# Tuning a nanobody against an NlpC/P60 domain

Our target was an NlpC/P60 domain-containing protein from Hyphomicrobiales, possibly one domain of a longer chain. The site lay across helices and their adjoining loops, and the binder was a 114-residue nanobody.

Target sequence: MPDRLSAWQLEAFSRLIGAPYDPENRAPGFHCWGAFCAAQEILGRAGFPEFVPDSMTNRARIAALTGHPERGRWREIAAPEHGCAVLMGRSSLPIHIGCWLAIDGGGVLHAVPGPGVVFETLSRLRLASWRCITFHLPV

Starting nanobody: QVQLVESGGGLVQAGGSLRLSCAASGSIGKFAAMGWYRQAPGKQRELVAAIISGRITIYADSVKGRFTLSRDNAKNTVYLQMNSLKPEDTAVYYCNVFSEDKYWGQGTQVTVSS

Here is the predicted structure of the unmutated complex.
């Protein structure tokens, strides 16, 4: 996969990675949807509507991710592509979201309680017990 | 549909300052990235500054320390404060909402004389 990031996009991602986690998406922190949206904006995608705070129960987050109006505009894909959405769940129902970046062999940029915004391989995510991982191309 | 209204360009002496404004209206999402590009004659359009998620600001190396981008979220307006202007900053400056739909303003001329 060729690296298609410009110098300013790399700088922007470097400022996003390492930002603190905040379940209410309050600056300077990000929740999972906020980090996903910031990554999409760096990649040139349109802004996305507001999402339920990560402070809500897993049931509420599942309902929001599965019923979110933006989901009707996403196309599920079999393998990750640069800039795609990555939905993650402990079961088949998603509770978490990240952005796939085709750098350093590929990985997912996502906001995690504790370390904040990080870039992780699929292998690391599966070790962290993300049992269902699906890929979606925002349109 | 998004409409972009630019203002603030003009002629200024080297070392001077200008402030560009870009007001966006229409169907803009809360997380829309906004910023400025510029294009000098014979050159490709280049990013000058962007604000992402209303809180991550990026600057071209050539303008760091001299230009400051800010955003008024209530008005969906970005401001580019340009200080210590140089003749090399002469260009048409374009406001942009960073999206696949490529919403651009008409551009505003900035001319810096020596």
């Amino acid at each position: 996969m060729p690296d298609r990031l410009s110098a300013w996009q790399l700088e922007a991602f470097s400022r996003l990675i390492g930002a603190p986690y905040d379940p209410e998406n309050r600056a300077p922190g990000f929740h999972c949807w906020g980090a996903f949206c910031a990554a999409q904006e760096i990649l040139g995608r349109a802004g996305f509507p507001e999402f339920v705070p990560d402070s809500m129960t897993n049931r509420a987050r599942i309902a929001a991710l599965t019923g979110h109006p933006e989901r009707g505009r996403w196309r599920e894909i079999a393998a990750p592509e640069h800039g795609c959405a990555v939905l993650m769940g402990r079961s088949s129902l998603p509770i978490h979201i990240g952005c796939w970046l085709a750098i350093d062999g590929g990985g997912v940029l996502h906001a995690v309680p504790g370390p904040g915004v990080v870039f992780e391989t699929l292998s690391r995510l599966r070790l962290a017990s993300w049992r269902c991982i699906t890929f979606h191309l925002p349109v | 549909q998004v409409q972009l209204v630019e203002s603030g360009g003009g002629l200024v002496q080297a070392g001077g300052s200008l402030r560009l404004s870009c007001a966006a209206s229409g169907s803009i999402g809360k997380f829309a990235a906004m910023g400025w590009y510029r294009q000098a004659p014979g050159k490709q359009r280049e990013l000058v500054a962007a604000i992402i998620s209303g809180r991550i600001t990026i600057y071209a190396d050539s303008v760091k320390g001299r230009f400051t981008l800010s955003r008024d979220n209530a008005k969906n307006t970005v401001y580019l404060q340009m200080n210590s202007l140089k003749p090399e900053d002469t260009a048409v400056y374009y406001c942009n909402v960073f999206s696949e739909d490529k919403y651009w303003g008409q551009g505003t001329q900035v001319t810096v004389s020596s």

Every structure and outcome you will meet here was computed, and none was measured. Numbering runs sequentially along each chain, without an antibody scheme.

At the start, the binder's CDR2 made most of the contacts. Its I52, I56 and I58 lay against a patch including target W8, A12, L16, F30 and I42, while binder K30 and K64 formed salt bridges with target E50 and E11. Each trial mutated the best nanobody so far, which we will call the parent.

## CDR2 and the neighbouring CDR1

The first trial paired A33G in CDR1 with R55Y in CDR2, and predicted affinity stayed near the parent's level. Position 33 grazed target E41 either way. The arginine had hydrogen-bonded to target N25 and G29; the tyrosine bonded to the backbone of target P28 instead and still lay against target A27 and F30. That may have been an even trade, and the parent stayed.

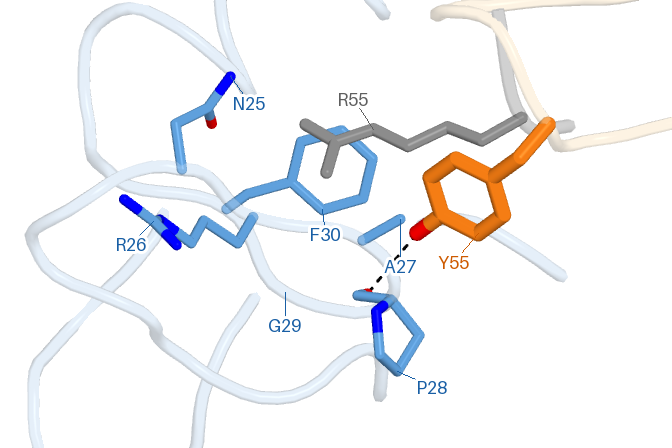
R55Y beside target N25 to F30, with the old side chain gray, the new one orange and target residues blue. The close-ups each come from a single predicted structure, whose polar contacts are dashed; the discussion ignores those that don't recur across predictions.

Next came S53I in CDR2, and the variant was predicted to bind less strongly than the parent. The isoleucine kept the backbone hydrogen bond to target E41 and added packing against target F30, A38 and E41. But binder I56 lost target L16, and binder I58 lost target W8. The extra bulk probably shifted the loop, gaining local contacts at its neighbours' expense.

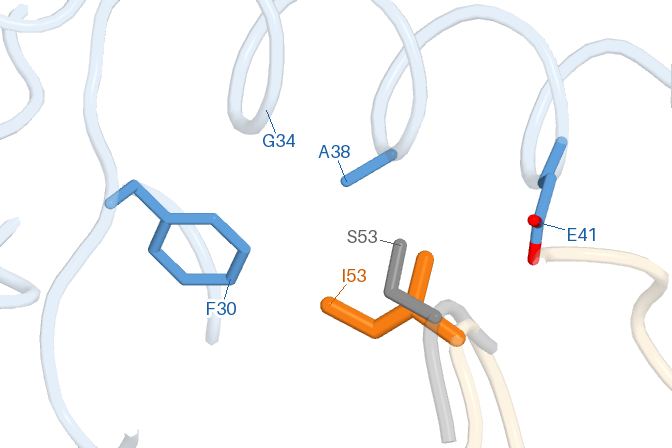
S53I with target F30, A38 and E41.

With A33P in CDR1 and Y59K in CDR2, binding was expected to be poorer. Proline packed against target E41, which alanine had only brushed, and position 59 remained at the fringe of target E11. These contacts did not explain the decline.

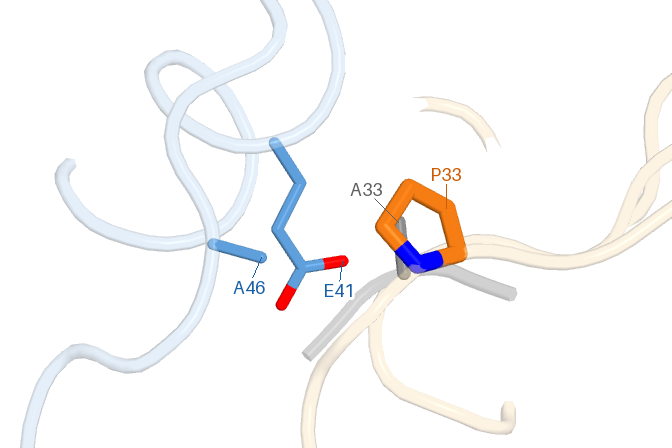
A33P with target E41 and A46.

The CDR2 pair I52V and I58K was predicted to lower affinity sharply, and no reliable complex emerged. Binder I52 had packed against target W8, E41 and I42, and binder I58 against target W8, E11, A12 and R15. Shortening one side chain and charging the other plausibly disrupted this hydrophobic contact, though we could not apportion the damage.

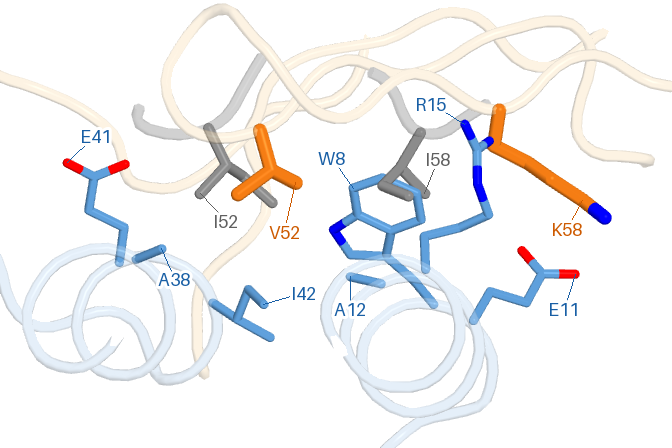
I52V and I58K with target W8, E11, A12, R15, E41 and I42.

## Around target W8, L16 and F30

For G54A in CDR2 with F98M in CDR3, the computed verdict was improved binding. Position 54 had no consistent contact before or after, and methionine gave up the phenylalanine's packing on target W8, so the contacts offered no explanation. Alanine might have stiffened the loop, but neither mutation was tested alone. Both went into the new parent.

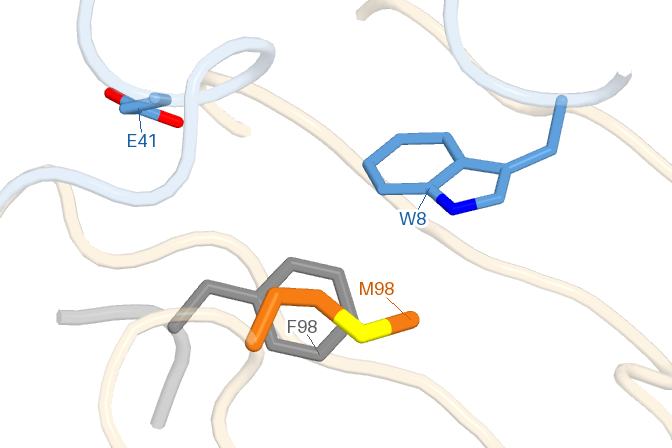
F98M with target W8 and E41.

Against that baseline, G29T in CDR1 with I56N in CDR2 greatly lowered predicted affinity, leaving no dependable pose. Binder G29 had only skimmed target G47, whereas binder I56 had nestled against target R15, L16 and F30. A polar amide among leucine and phenylalanine side chains was the likelier problem.

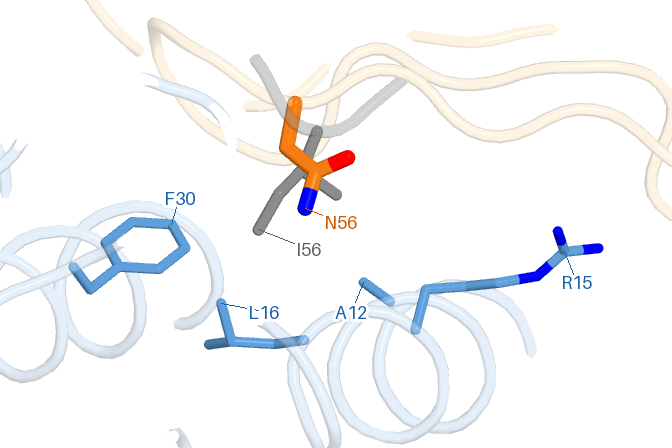
I56N with target A12, R15, L16 and F30.

The variant carrying S53V and Y59Q, both in CDR2, was modelled as binding far less strongly, and it could not be placed with confidence. In this parent, binder S53 hydrogen-bonded to target E41 through its side chain as well as a backbone contact, while binder Y59 hardly reached target E11. Valine has no hydroxyl and, like the earlier isoleucine, branches close to the backbone. Both results suggested a place for a small polar residue, although Y59Q may have contributed.

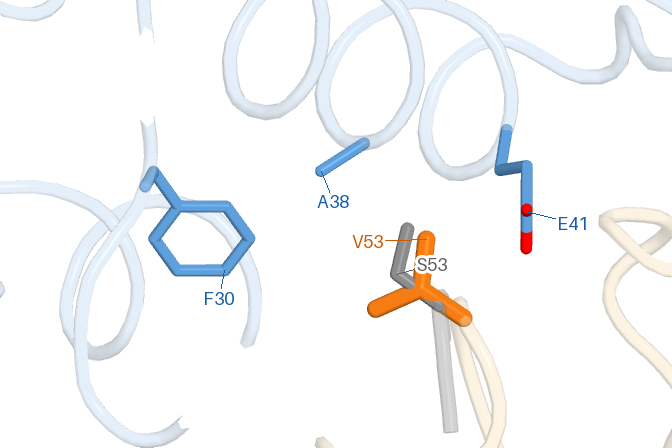
S53V with target F30, A38 and E41.

With G29S in CDR1 and I56R in CDR2, binding was expected to be much poorer, again without a credible pose. Binder G29 had little contact to lose. Arginine at 56, however, put a long, charged side chain where isoleucine had met target L16 and F30, and close to the like charge of target R15.

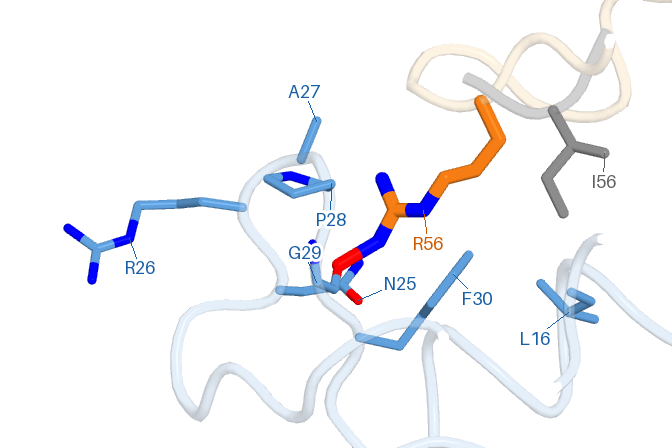
I56R with target L16 and the loop from N25 to F30.

## The target loop from G44 to P49

The single mutation S99T in CDR3 was predicted to enhance affinity. Serine had packed against target R45, while threonine only brushed target G44 and A46. Elsewhere, binder I52 regained contact with target W8. The added methyl group may therefore have helped indirectly, by changing how the nanobody sat. T99 was carried forward.

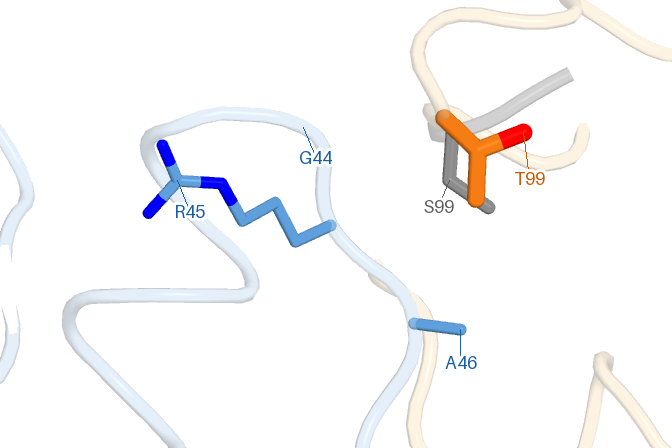
S99T with target G44, R45 and A46.

For F31Y in CDR1, the computed verdict was essentially steady binding. Both rings rested against target G47, F48 and P49, and the new hydroxyl apparently added nothing useful. The parent kept its phenylalanine.

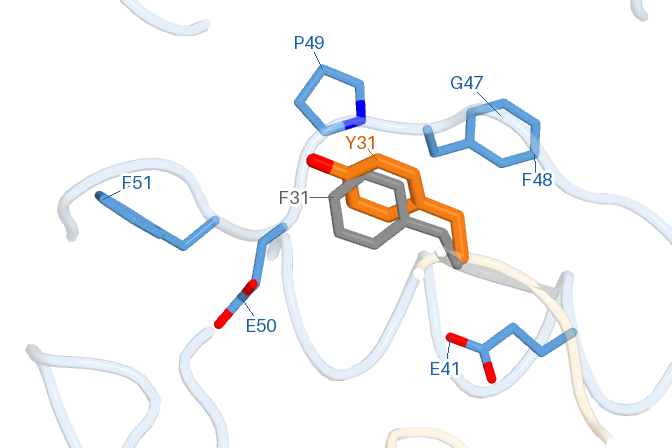
F31Y with target G47, F48 and P49.

Also in CDR1, I28V with G29S left predicted affinity around baseline and was not kept. The shorter valine loosened the contact with target A46, and position 29 made no lasting contact as either residue. Since serine was tolerated here, I56R looked the likelier cause of the earlier loss.

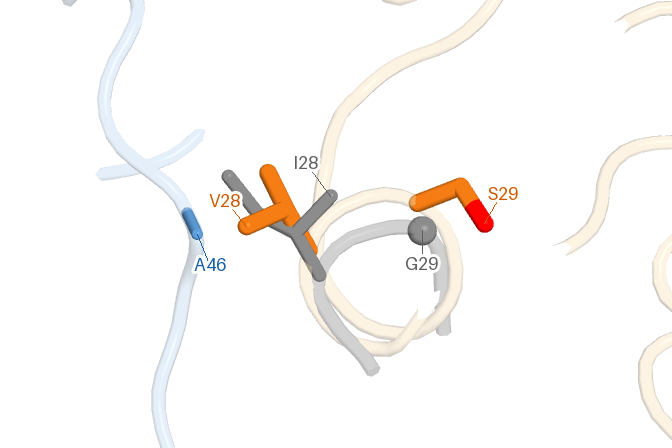
I28V and G29S with target A46.

Back in CDR2, the variant with I58T and Y59R was predicted to bind far more weakly, with no settled pose. Binder I58 had lain across target W8, E11 and A12, while binder Y59 was peripheral. Threonine keeps the branch but is smaller and polar, which probably suited that surface badly. Arginine's share remained unknown.

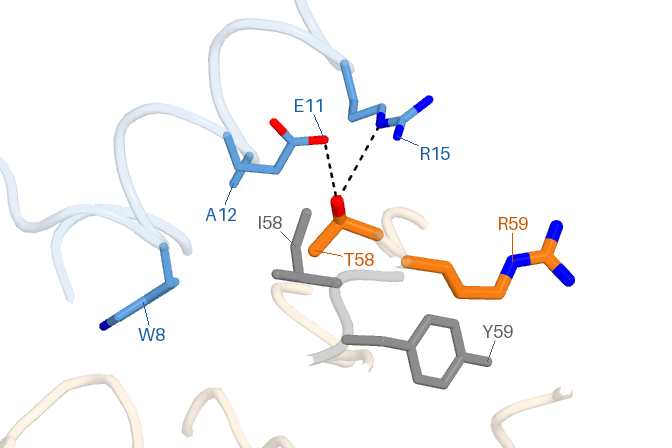
I58T and Y59R with target W8, E11, A12 and R15.

With T99S and E100M in CDR3, binding was expected to be poorer. Serine packed on target G44, but methionine lost the backbone-to-backbone hydrogen bond that binder E100 had made there, along with most of its packing. Either that loss or the reversal of the helpful S99T could have accounted for the result.

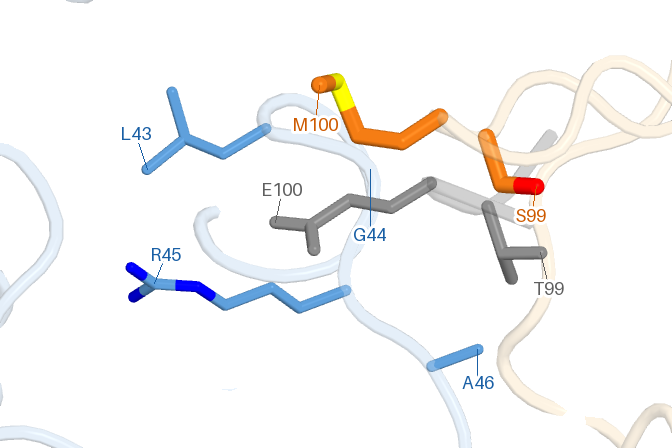
T99S and E100M with target L43 to A46.

## The helical face and its flanking loops

I58V in CDR2, made alone, was predicted to lower affinity. Valine met the same target residues, W8, E11 and A12, but with one carbon fewer it presumably filled the space less well. Together with the lysine and threonine variants, this suggested that size mattered here as well as hydrophobicity.

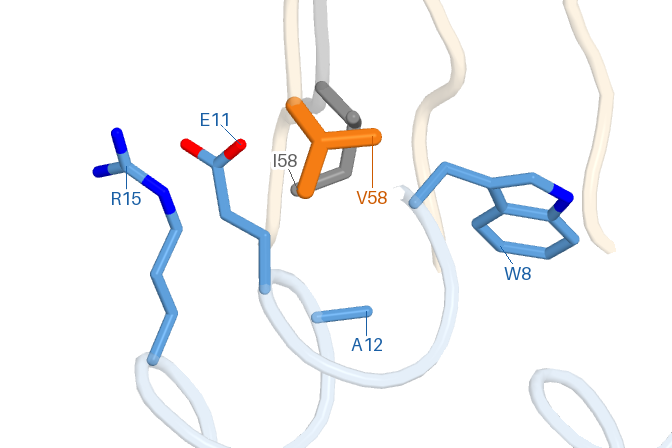
I58V with target W8, E11, A12 and R15.

For F31N in CDR1 with R55G in CDR2, the computed verdict was improved binding. Residue 31 gave up target F48 and P49, but kept its packing on target G47 and gained a backbone-to-backbone hydrogen bond to it. Residue 55 lost its hydrogen bond to target G29 and its packing on target F30.

Around them, binder A54 now met target F30, binder A50 met target W8 and binder I56 met target A12, although binder I52 left target W8. Removing two large side chains may have let the surfaces fit more closely. We could credit only the pair, which became the new parent.

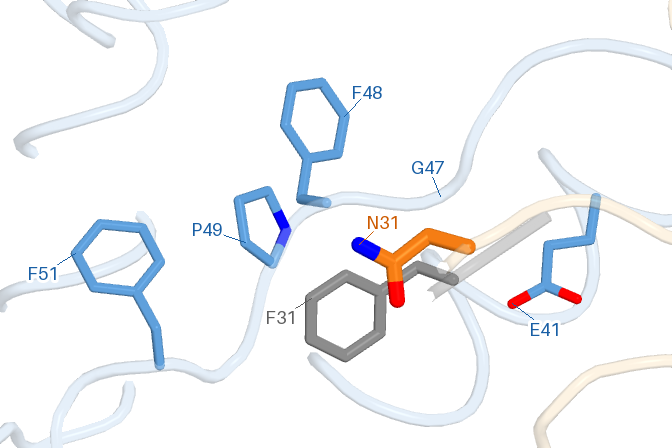
F31N with target G47, F48 and P49.

Relative to that parent, A32N in CDR1 with T99L in CDR3 greatly lowered predicted affinity. Asparagine grazed target E41, as alanine had, and also target A46, while leucine lost the light touch on target G44. Binder A33 gained a backbone hydrogen bond to target E41, but binder I56 slipped off target A12. These modest shifts did not readily explain so large a drop.

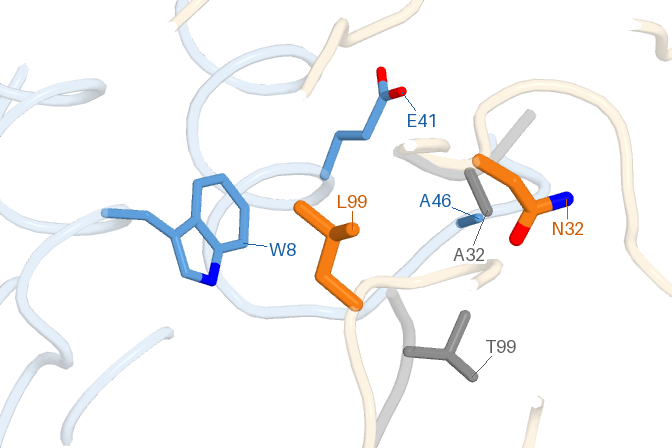
T99L and A32N with target W8, E41 and A46, the old binder laid onto the new pose.

The variant with I56D alone, in CDR2, was predicted to bind far less strongly and yielded no trustworthy pose. Isoleucine had packed against target A12, R15 and L16. You might expect aspartate to pair with that arginine, but burying a charge and losing the hydrophobic packing probably cost more, in keeping with the asparagine and arginine variants.

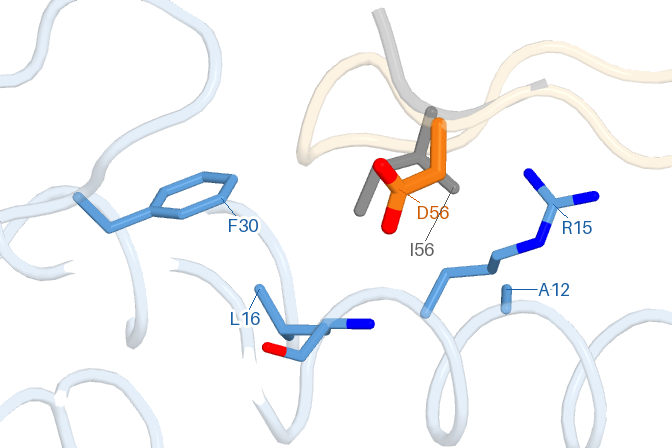
I56D laid onto the earlier design's pose, with target A12, R15, L16 and F30.

## What this target wants

The best design carried F31N, G54A, R55G, F98M and S99T. It was predicted to bind far better than the start, with a confidently modelled interface.

Final nanobody: QVQLVESGGGLVQAGGSLRLSCAASGSIGKNAAMGWYRQAPGKQRELVAAIISAGITIYADSVKGRFTLSRDNAKNTVYLQMNSLKPEDTAVYYCNVMTEDKYWGQGTQVTVSS

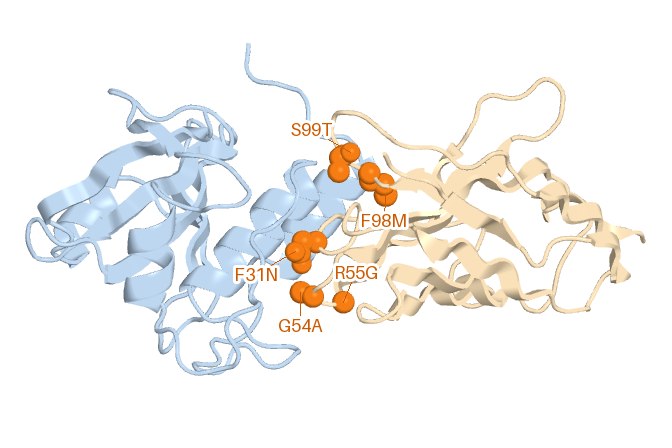
The final complex, with the target pale blue, the binder pale orange and the side chains that differ from the start as orange spheres.

The predictions favored a hydrophobic CDR2 core, with binder I56 against target A12, R15 and L16, and binder I58 against target W8, E11, A12 and R15. Binder I52 covered target A38, E41 and I42, though it was never mutated alone. Target W8 was further enclosed by binder A33, L47, A50 and M98, the last making contact in the final model.

Around that core, the favored design held hydrogen bonds from binder S53 to target E41 and from binder T57 to target R15, plus the salt bridge from binder K64 to target E11. Binder N31 and E100 paired backbone to backbone with target G47 and G44. Threonine was preferred to serine at binder 99, and neither an aromatic ring at 31 nor a long side chain at 55 appeared necessary.

The predictions argued against polar or charged residues at binder 56 and 58, against even a slight trimming of 58, and against branched hydrophobic residues at 53. They favored keeping the isoleucines, with a small hydrogen-bonding side chain facing target E41.